Scientist: A lone phenylalanine stands among lysines and an arginine at this site on a Methylobacterium YcfA family protein.

The target is: MAPKQRSRKTRDVLSMLAKDGWFVARKGPGDHVQYKHPTKPGKVTVDGGASEIPTGTLHNIYRQAGWEW

The starting nanobody is: QVQLQESGGGLVQAGGSLRLSCAASGRTSSIYFMGWFRQAPGKEREFVATIDWRDGSTYYTDSVKGRFTISRDNAKNTVYLQMNSLKPDDTAVYYCAADTEEDFDDSYRGGLAYWGQGTQVTVSS

Co-folded model of the target and the binder:
Amino acid sequence: MAPKQRSRKTRDVLSMLAKDGWFVARKGPGDHVQYKHPTKPGKVTVDGGASEIPTGTLHNIYRQAGWEW
Amino acid sequence: QVQLQESGGGLVQAGGSLRLSCAASGRTSSIYFMGWFRQAPGKEREFVATIDWRDGSTYYTDSVKGRFTISRDNAKNTVYLQMNSLKPDDTAVYYCAADTEEDFDDSYRGGLAYWGQGTQVTVSS
Repeated sequence: MAPKQRSRKTRDVLSMLAKDGWFVARKGPGDHVQYKHPTKPGKVTVDGGASEIPTGTLHNIYRQAGWEW
Repeated sequence: QVQLQESGGGLVQAGGSLRLSCAASGRTSSIYFMGWFRQAPGKEREFVATIDWRDGSTYYTDSVKGRFTISRDNAKNTVYLQMNSLKPDDTAVYYCAADTEEDFDDSYRGGLAYWGQGTQVTVSS
């Protein structure tokens, strides 16, 4: 697959987090799930109750995870 | 400060079982998370299984689902990892890790706050 494509599907974002080593550290309020990484700083918060993620929220997730947008 | 001590590692034949233990001591009152990670030679440390200390929810990496079970004894501040149907690919140093409520919101901290020294698990074919 030559070009990078940003999926807005929650399941795809969770799969990307898992592949990058992020794990569920705890659940927050309202179906939000909080991820930590064993060595990377910060945390990533994802609304596990939504099937798709708005683009602005997706951009924040990329920033939190340290991924290139 | 929290101290973590793993035990239960060893050498086992493929298909066998082991039970790891990790006891937390020190300032344990605000632990929200305990879990198991592993590192095979030449590989990065990877998530294995975690338990949310507040509600008991458990999470597993895909390669261990159905074979490994994480559990806890809150009175002893101890987490366990029951490992069944072990495979040579499970060979690694297994680390216990913990984090506290105070450390969770620390945006500049690299990773989890507390780690044990590790226990070797070797699965022979």

How do they meet?

Colleague: Numbering each chain sequentially, binder Phe33, Phe37, Phe47 and Leu112 surround target Phe23, while CDR3 reaches target Arg26, Lys36 and the following loop. All structures and binding outcomes here are computed estimates, not measurements. Each candidate is compared with its parent, the best design so far.

Scientist: Would Phe33Lys/Gly110Arg strengthen the binder's grip?

Colleague: No, the predicted grip is far weaker, with no reliable placement. In the parent, Phe33 rests on target Phe23 and Gly110 grazes the target's Lys40 loop. Added positive charges probably suit this basic surface poorly.

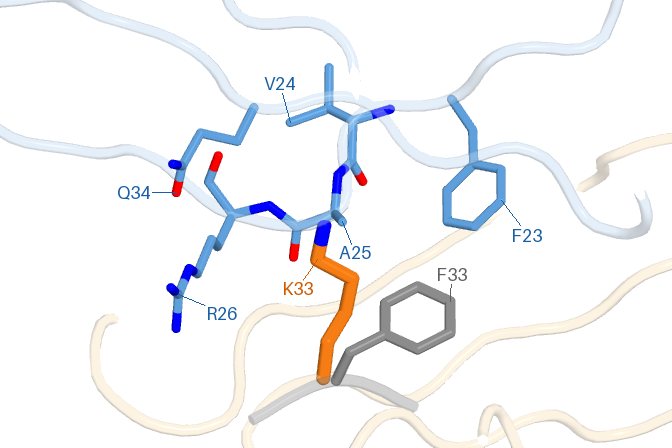
Phe33Lys is overlaid on the parent's pose near target Phe23, with the old side chain gray, the new orange and target residues blue. The close-ups each come from a single predicted structure, whose polar contacts are dashed; the text follows the consensus of the predictions, so the two can differ.

Scientist: Is Arg54Leu/Phe104Trp/Gly110Pro favourable for binding?

Colleague: Yes, it is predicted favourable and becomes the parent. Leu54 removes a positive charge beside target Arg26, Trp104 adds a backbone hydrogen bond to target Lys43, and Pro110 settles against target Thr39, Lys40 and Pro41. Together these apparently outweigh losses including binder Asp105's salt bridge.

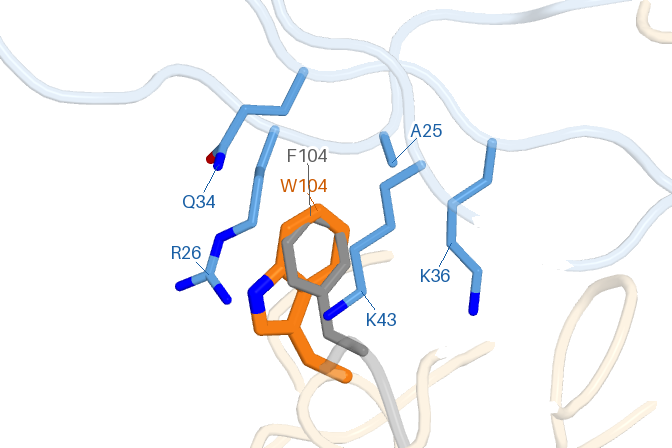
Phe104Trp is shown among target Arg26, Gln34, Lys36 and Lys43.

Scientist: Is binding stronger or weaker with Tyr32Phe/Arg109Tyr?

Colleague: Stronger, by prediction, and both carry forward. Phe32 in CDR1 stays against target Arg26. Tyr109 replaces a like charge near target Lys36 with a backbone hydrogen bond, plausibly easing repulsion.

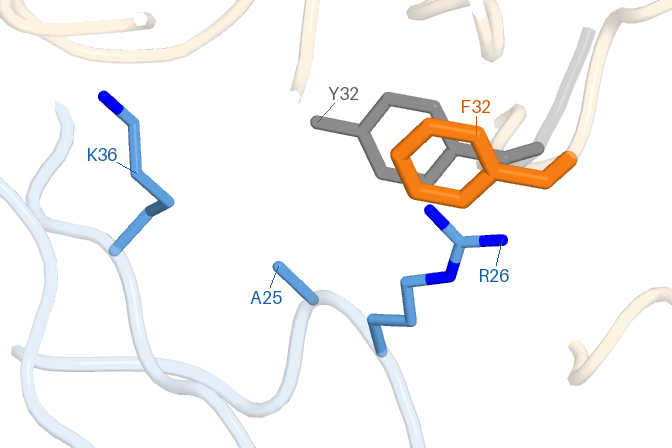
Tyr32Phe appears beside target Ala25 and Arg26.

Scientist: Does Trp104Tyr/Tyr109Arg undermine what the parent does well?

Colleague: Yes, predicted binding falls sharply. Tyr104 loses the packing against target Arg26 and the bond to target Lys43, while Arg109 again puts positive charge beside target Lys36.

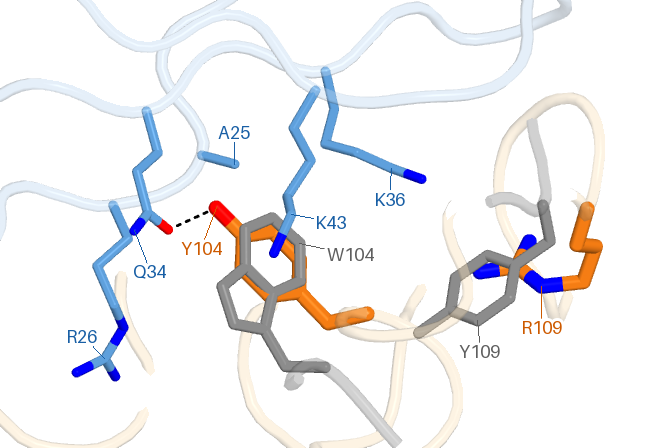
Trp104Tyr/Tyr109Arg is drawn with target Arg26, Lys36 and Lys43.

Scientist: Would Glu101Trp/Trp104Tyr/Ser107Asp tighten the grip?

Colleague: No, the modelled grip is much weaker and the pose uncertain. Ser107 only brushes the target in the parent, so losing Glu101's salt bridge to target Arg26 and Trp104's broad ring may matter more.

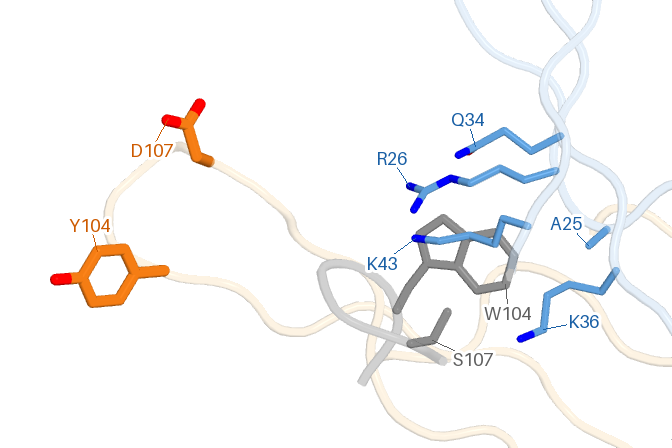
Trp104Tyr/Ser107Asp is overlaid on the parent's pose near target Lys36 and Lys43.

Scientist: Is Asp52Tyr/Asp55Met/Tyr59Phe, in CDR2, a favourable change?

Colleague: No, it is predicted highly unfavourable, without a dependable pose. It removes Asp55's salt bridge and Tyr59's hydrogen bond to target Lys27, plus binder Asp52's nearby charge, probably leaving that lysine short of partners.

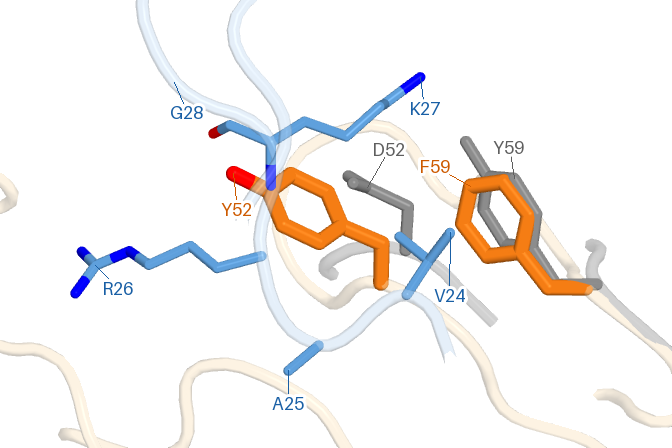
Asp52Tyr/Tyr59Phe is laid onto the parent's pose beside target Val24 and Lys27.

Scientist: Stronger or weaker for Phe33Val/Tyr109Gly?

Colleague: Stronger in the model, making this the parent. Val33 gives up contact with target Phe23, but binder Thr50 now packs there and bonds to target Val24's backbone. Gly109 keeps its backbone bond to target Lys36, suggesting the tyrosine ring is dispensable.

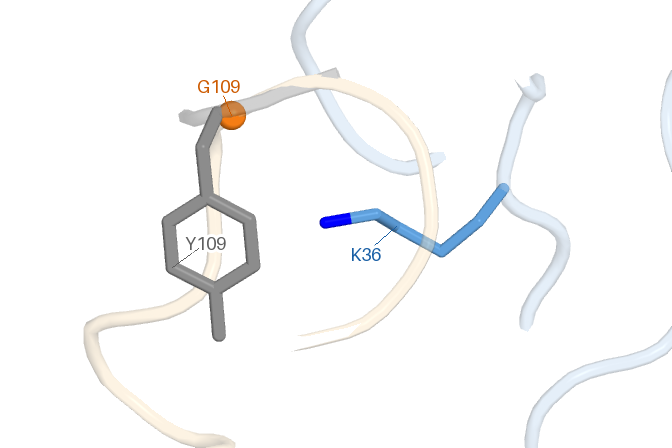
Tyr109Gly is shown with target Lys36.

Scientist: Does Tyr108Pro/Pro110Gly undercut the parent?

Colleague: Yes, expected binding drops. Pro108 loses Tyr108's packing and its backbone bond to target Gly42, perhaps because proline constrains the chain and lacks an amide hydrogen. Gly110 only skims target Thr39 and Lys40.

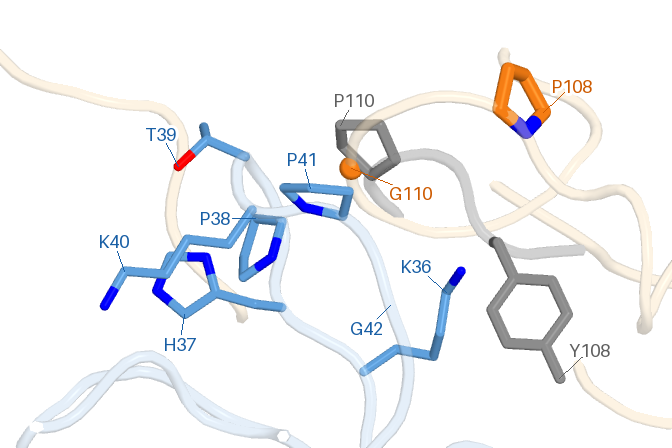
Tyr108Pro/Pro110Gly appears along target Thr39, Lys40 and Gly42.

Scientist: Would Phe32Trp/Asp105Asn/Gly111Ala strengthen the hold?

Colleague: No, the computed hold is far weaker, with no trustworthy pose. The parent's Gly111 bonds through its backbone to target Lys36 and His37, where even a methyl might interfere. The other mutations, beside target Arg26 and Lys43, could also contribute.

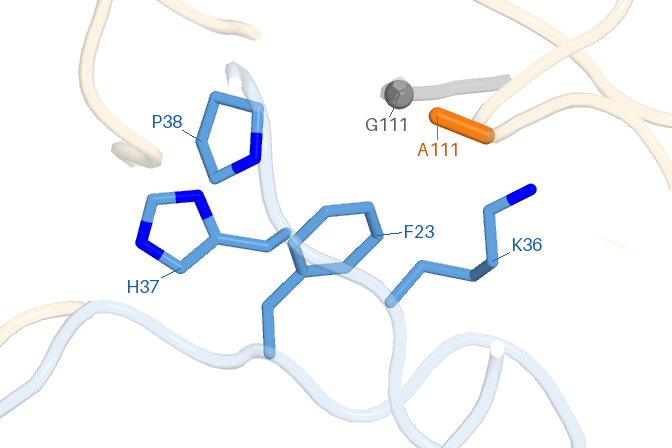
Gly111Ala is overlaid on the parent's pose near target Lys36 and His37.

Scientist: Does Trp104Ser/Pro110Thr favour binding?

Colleague: No, the prediction is unfavourable. Thr110 still lies against the target loop and bonds to its Pro38 backbone. Ser104, however, trades tryptophan's extensive packing for a backbone bond to target Lys36, the likelier cost.

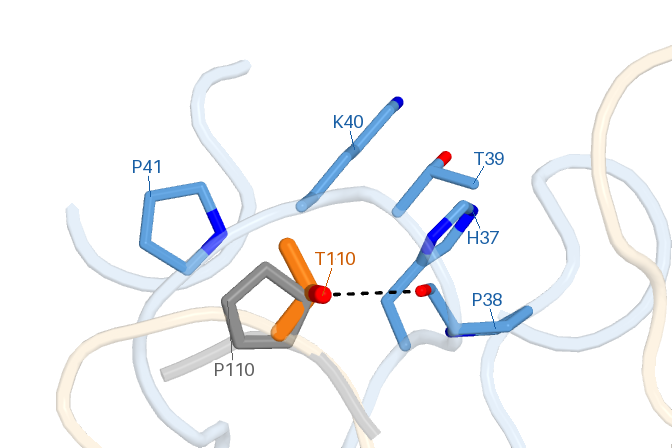
Pro110Thr is drawn beside target Pro38, Thr39 and Lys40.

Scientist: Which word fits Tyr108Ile/Gly111Asp, stronger or weaker?

Colleague: Weaker, by a large predicted margin. Ile108 loses hold of target Gly42 and Lys43. Asp111 touches target Pro38 but forfeits the bonds to target Lys36 and His37, so complementary charge seems insufficient here.

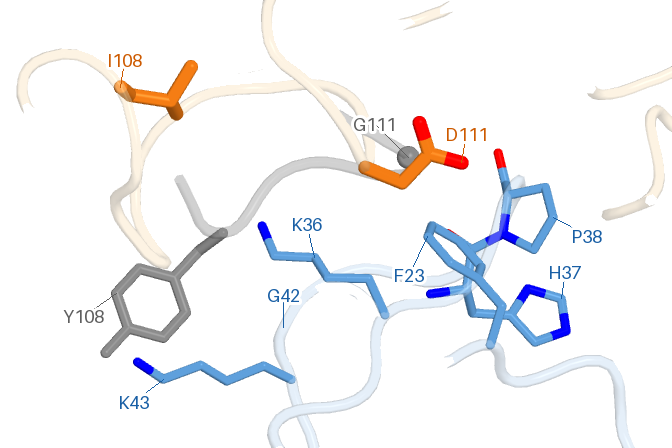
Tyr108Ile/Gly111Asp is shown with target Lys36, His37 and Gly42.

Scientist: Does Gly109Asn/Pro110Ile/Leu112Arg undermine the parent's binding?

Colleague: Yes, severely in the prediction, which finds no convincing pose. Arg112 puts charge where leucine meets the hydrophobic target Phe23, and replacing glycine and proline may reshape CDR3 along target Lys36 to Lys40.

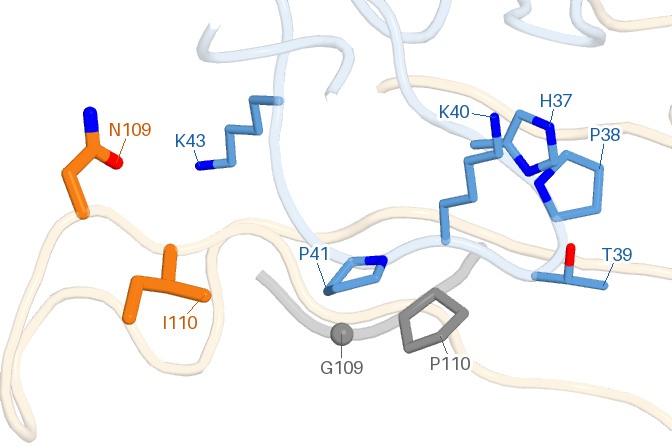
Gly109Asn/Pro110Ile is laid onto the parent's pose near target Thr39 and Lys40.

Scientist: Would Tyr59Leu/Gly111Val/Leu112Lys improve the grip?

Colleague: No, predicted binding is far poorer and the placement unresolved. The mutations alter residues that pack against target Val24 and Phe23, and valine may crowd the close approach to target His37.

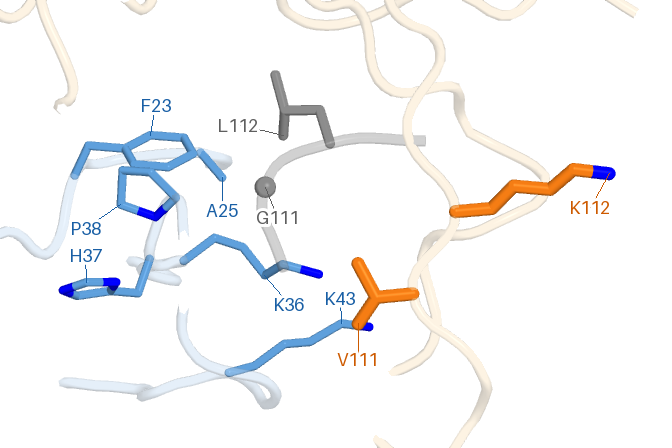
Gly111Val/Leu112Lys is overlaid on the parent's pose beside target Phe23 and His37.

Scientist: Is Phe32Ile/Gly111Leu favourable?

Colleague: No, it is computed to be very unfavourable, again without a reliable pose. Ile32 removes the ring lying against target Arg26, and Leu111 may obstruct the backbone bonds to target Lys36 and His37.

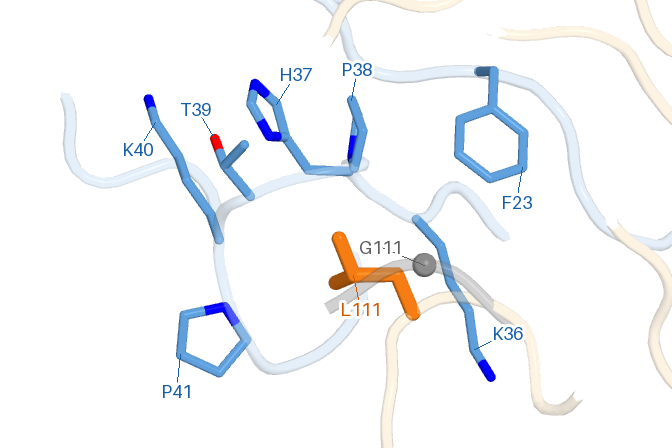
Gly111Leu is laid onto the parent's pose near target Lys36, His37 and Pro38.

Scientist: Does Tyr59Phe/Glu101Trp come out stronger or weaker?

Colleague: Weaker, as modelled. Phe59 preserves contact with target Val24, while Trp101 replaces the salt bridge to target Arg26 with packing, probably a poor exchange.

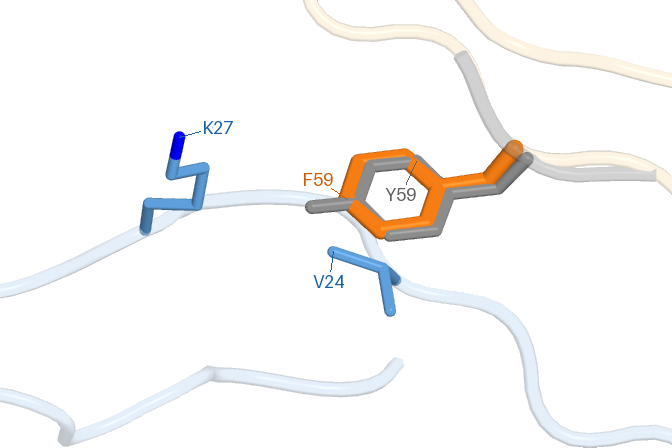
Tyr59Phe appears with target Val24 and Lys27.

Scientist: Does Tyr108Gly/Pro110Ser/Gly111Ser erode the parent's strengths?

Colleague: Yes, predicted binding falls greatly. Gly108 and Ser110 make no lasting target contact. Ser111 touches target Phe23 and Pro38, but CDR3's backbone bonds to target Lys36, His37 and Lys43 disappear, suggesting the loop loses its fit.

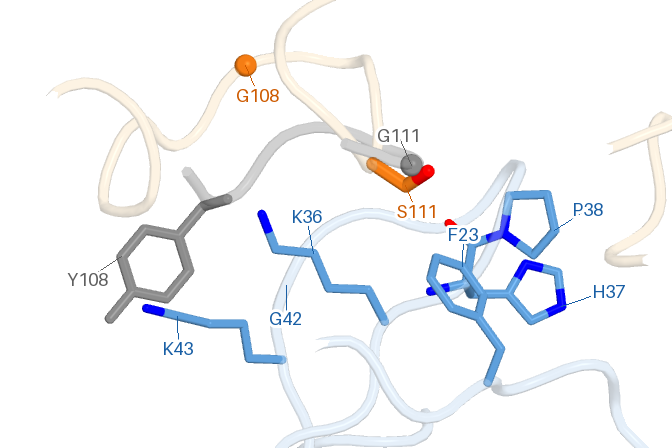
Tyr108Gly/Gly111Ser is drawn with target Phe23, Lys36 and Gly42.

Scientist: Which design is best overall?

Colleague: The one carrying Tyr32Phe/Phe33Val/Arg54Leu/Phe104Trp/Arg109Gly/Gly110Pro relative to the start. It is predicted to bind far better than the original, with a confidently modelled interface.

Its sequence is: QVQLQESGGGLVQAGGSLRLSCAASGRTSSIFVMGWFRQAPGKEREFVATIDWLDGSTYYTDSVKGRFTISRDNAKNTVYLQMNSLKPDDTAVYYCAADTEEDWDDSYGPGLAYWGQGTQVTVSS

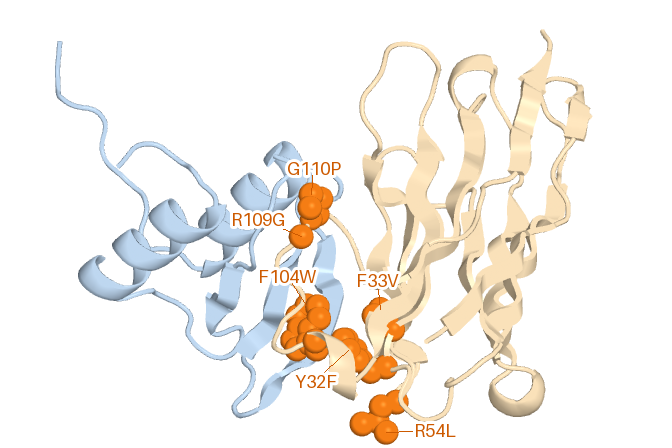
The final complex shows the target in pale blue, the binder in pale orange and side chains differing from the start as orange spheres.

Scientist: What does this target want from a binder?

Colleague: The predictions favour hydrophobic cover for target Phe23, from binder Phe37, Phe47 and Leu112, and acidic partners for target Arg26 and Lys27, from binder Glu101 and Asp55. They favour a broad tryptophan at binder position 104, a ring at 32 against target Arg26, and binder Tyr108 and Pro110 along the target loop.

Target Lys36 is held largely by CDR3 backbone, which glycines at 109 and 111 appear to suit. Every candidate replacing Gly111 fares far worse, though mutations always come in combination, so individual roles remain inferences. The predictions argue against adding positive charge near this basic surface, shrinking Trp104, or giving binder position 111 a side chain.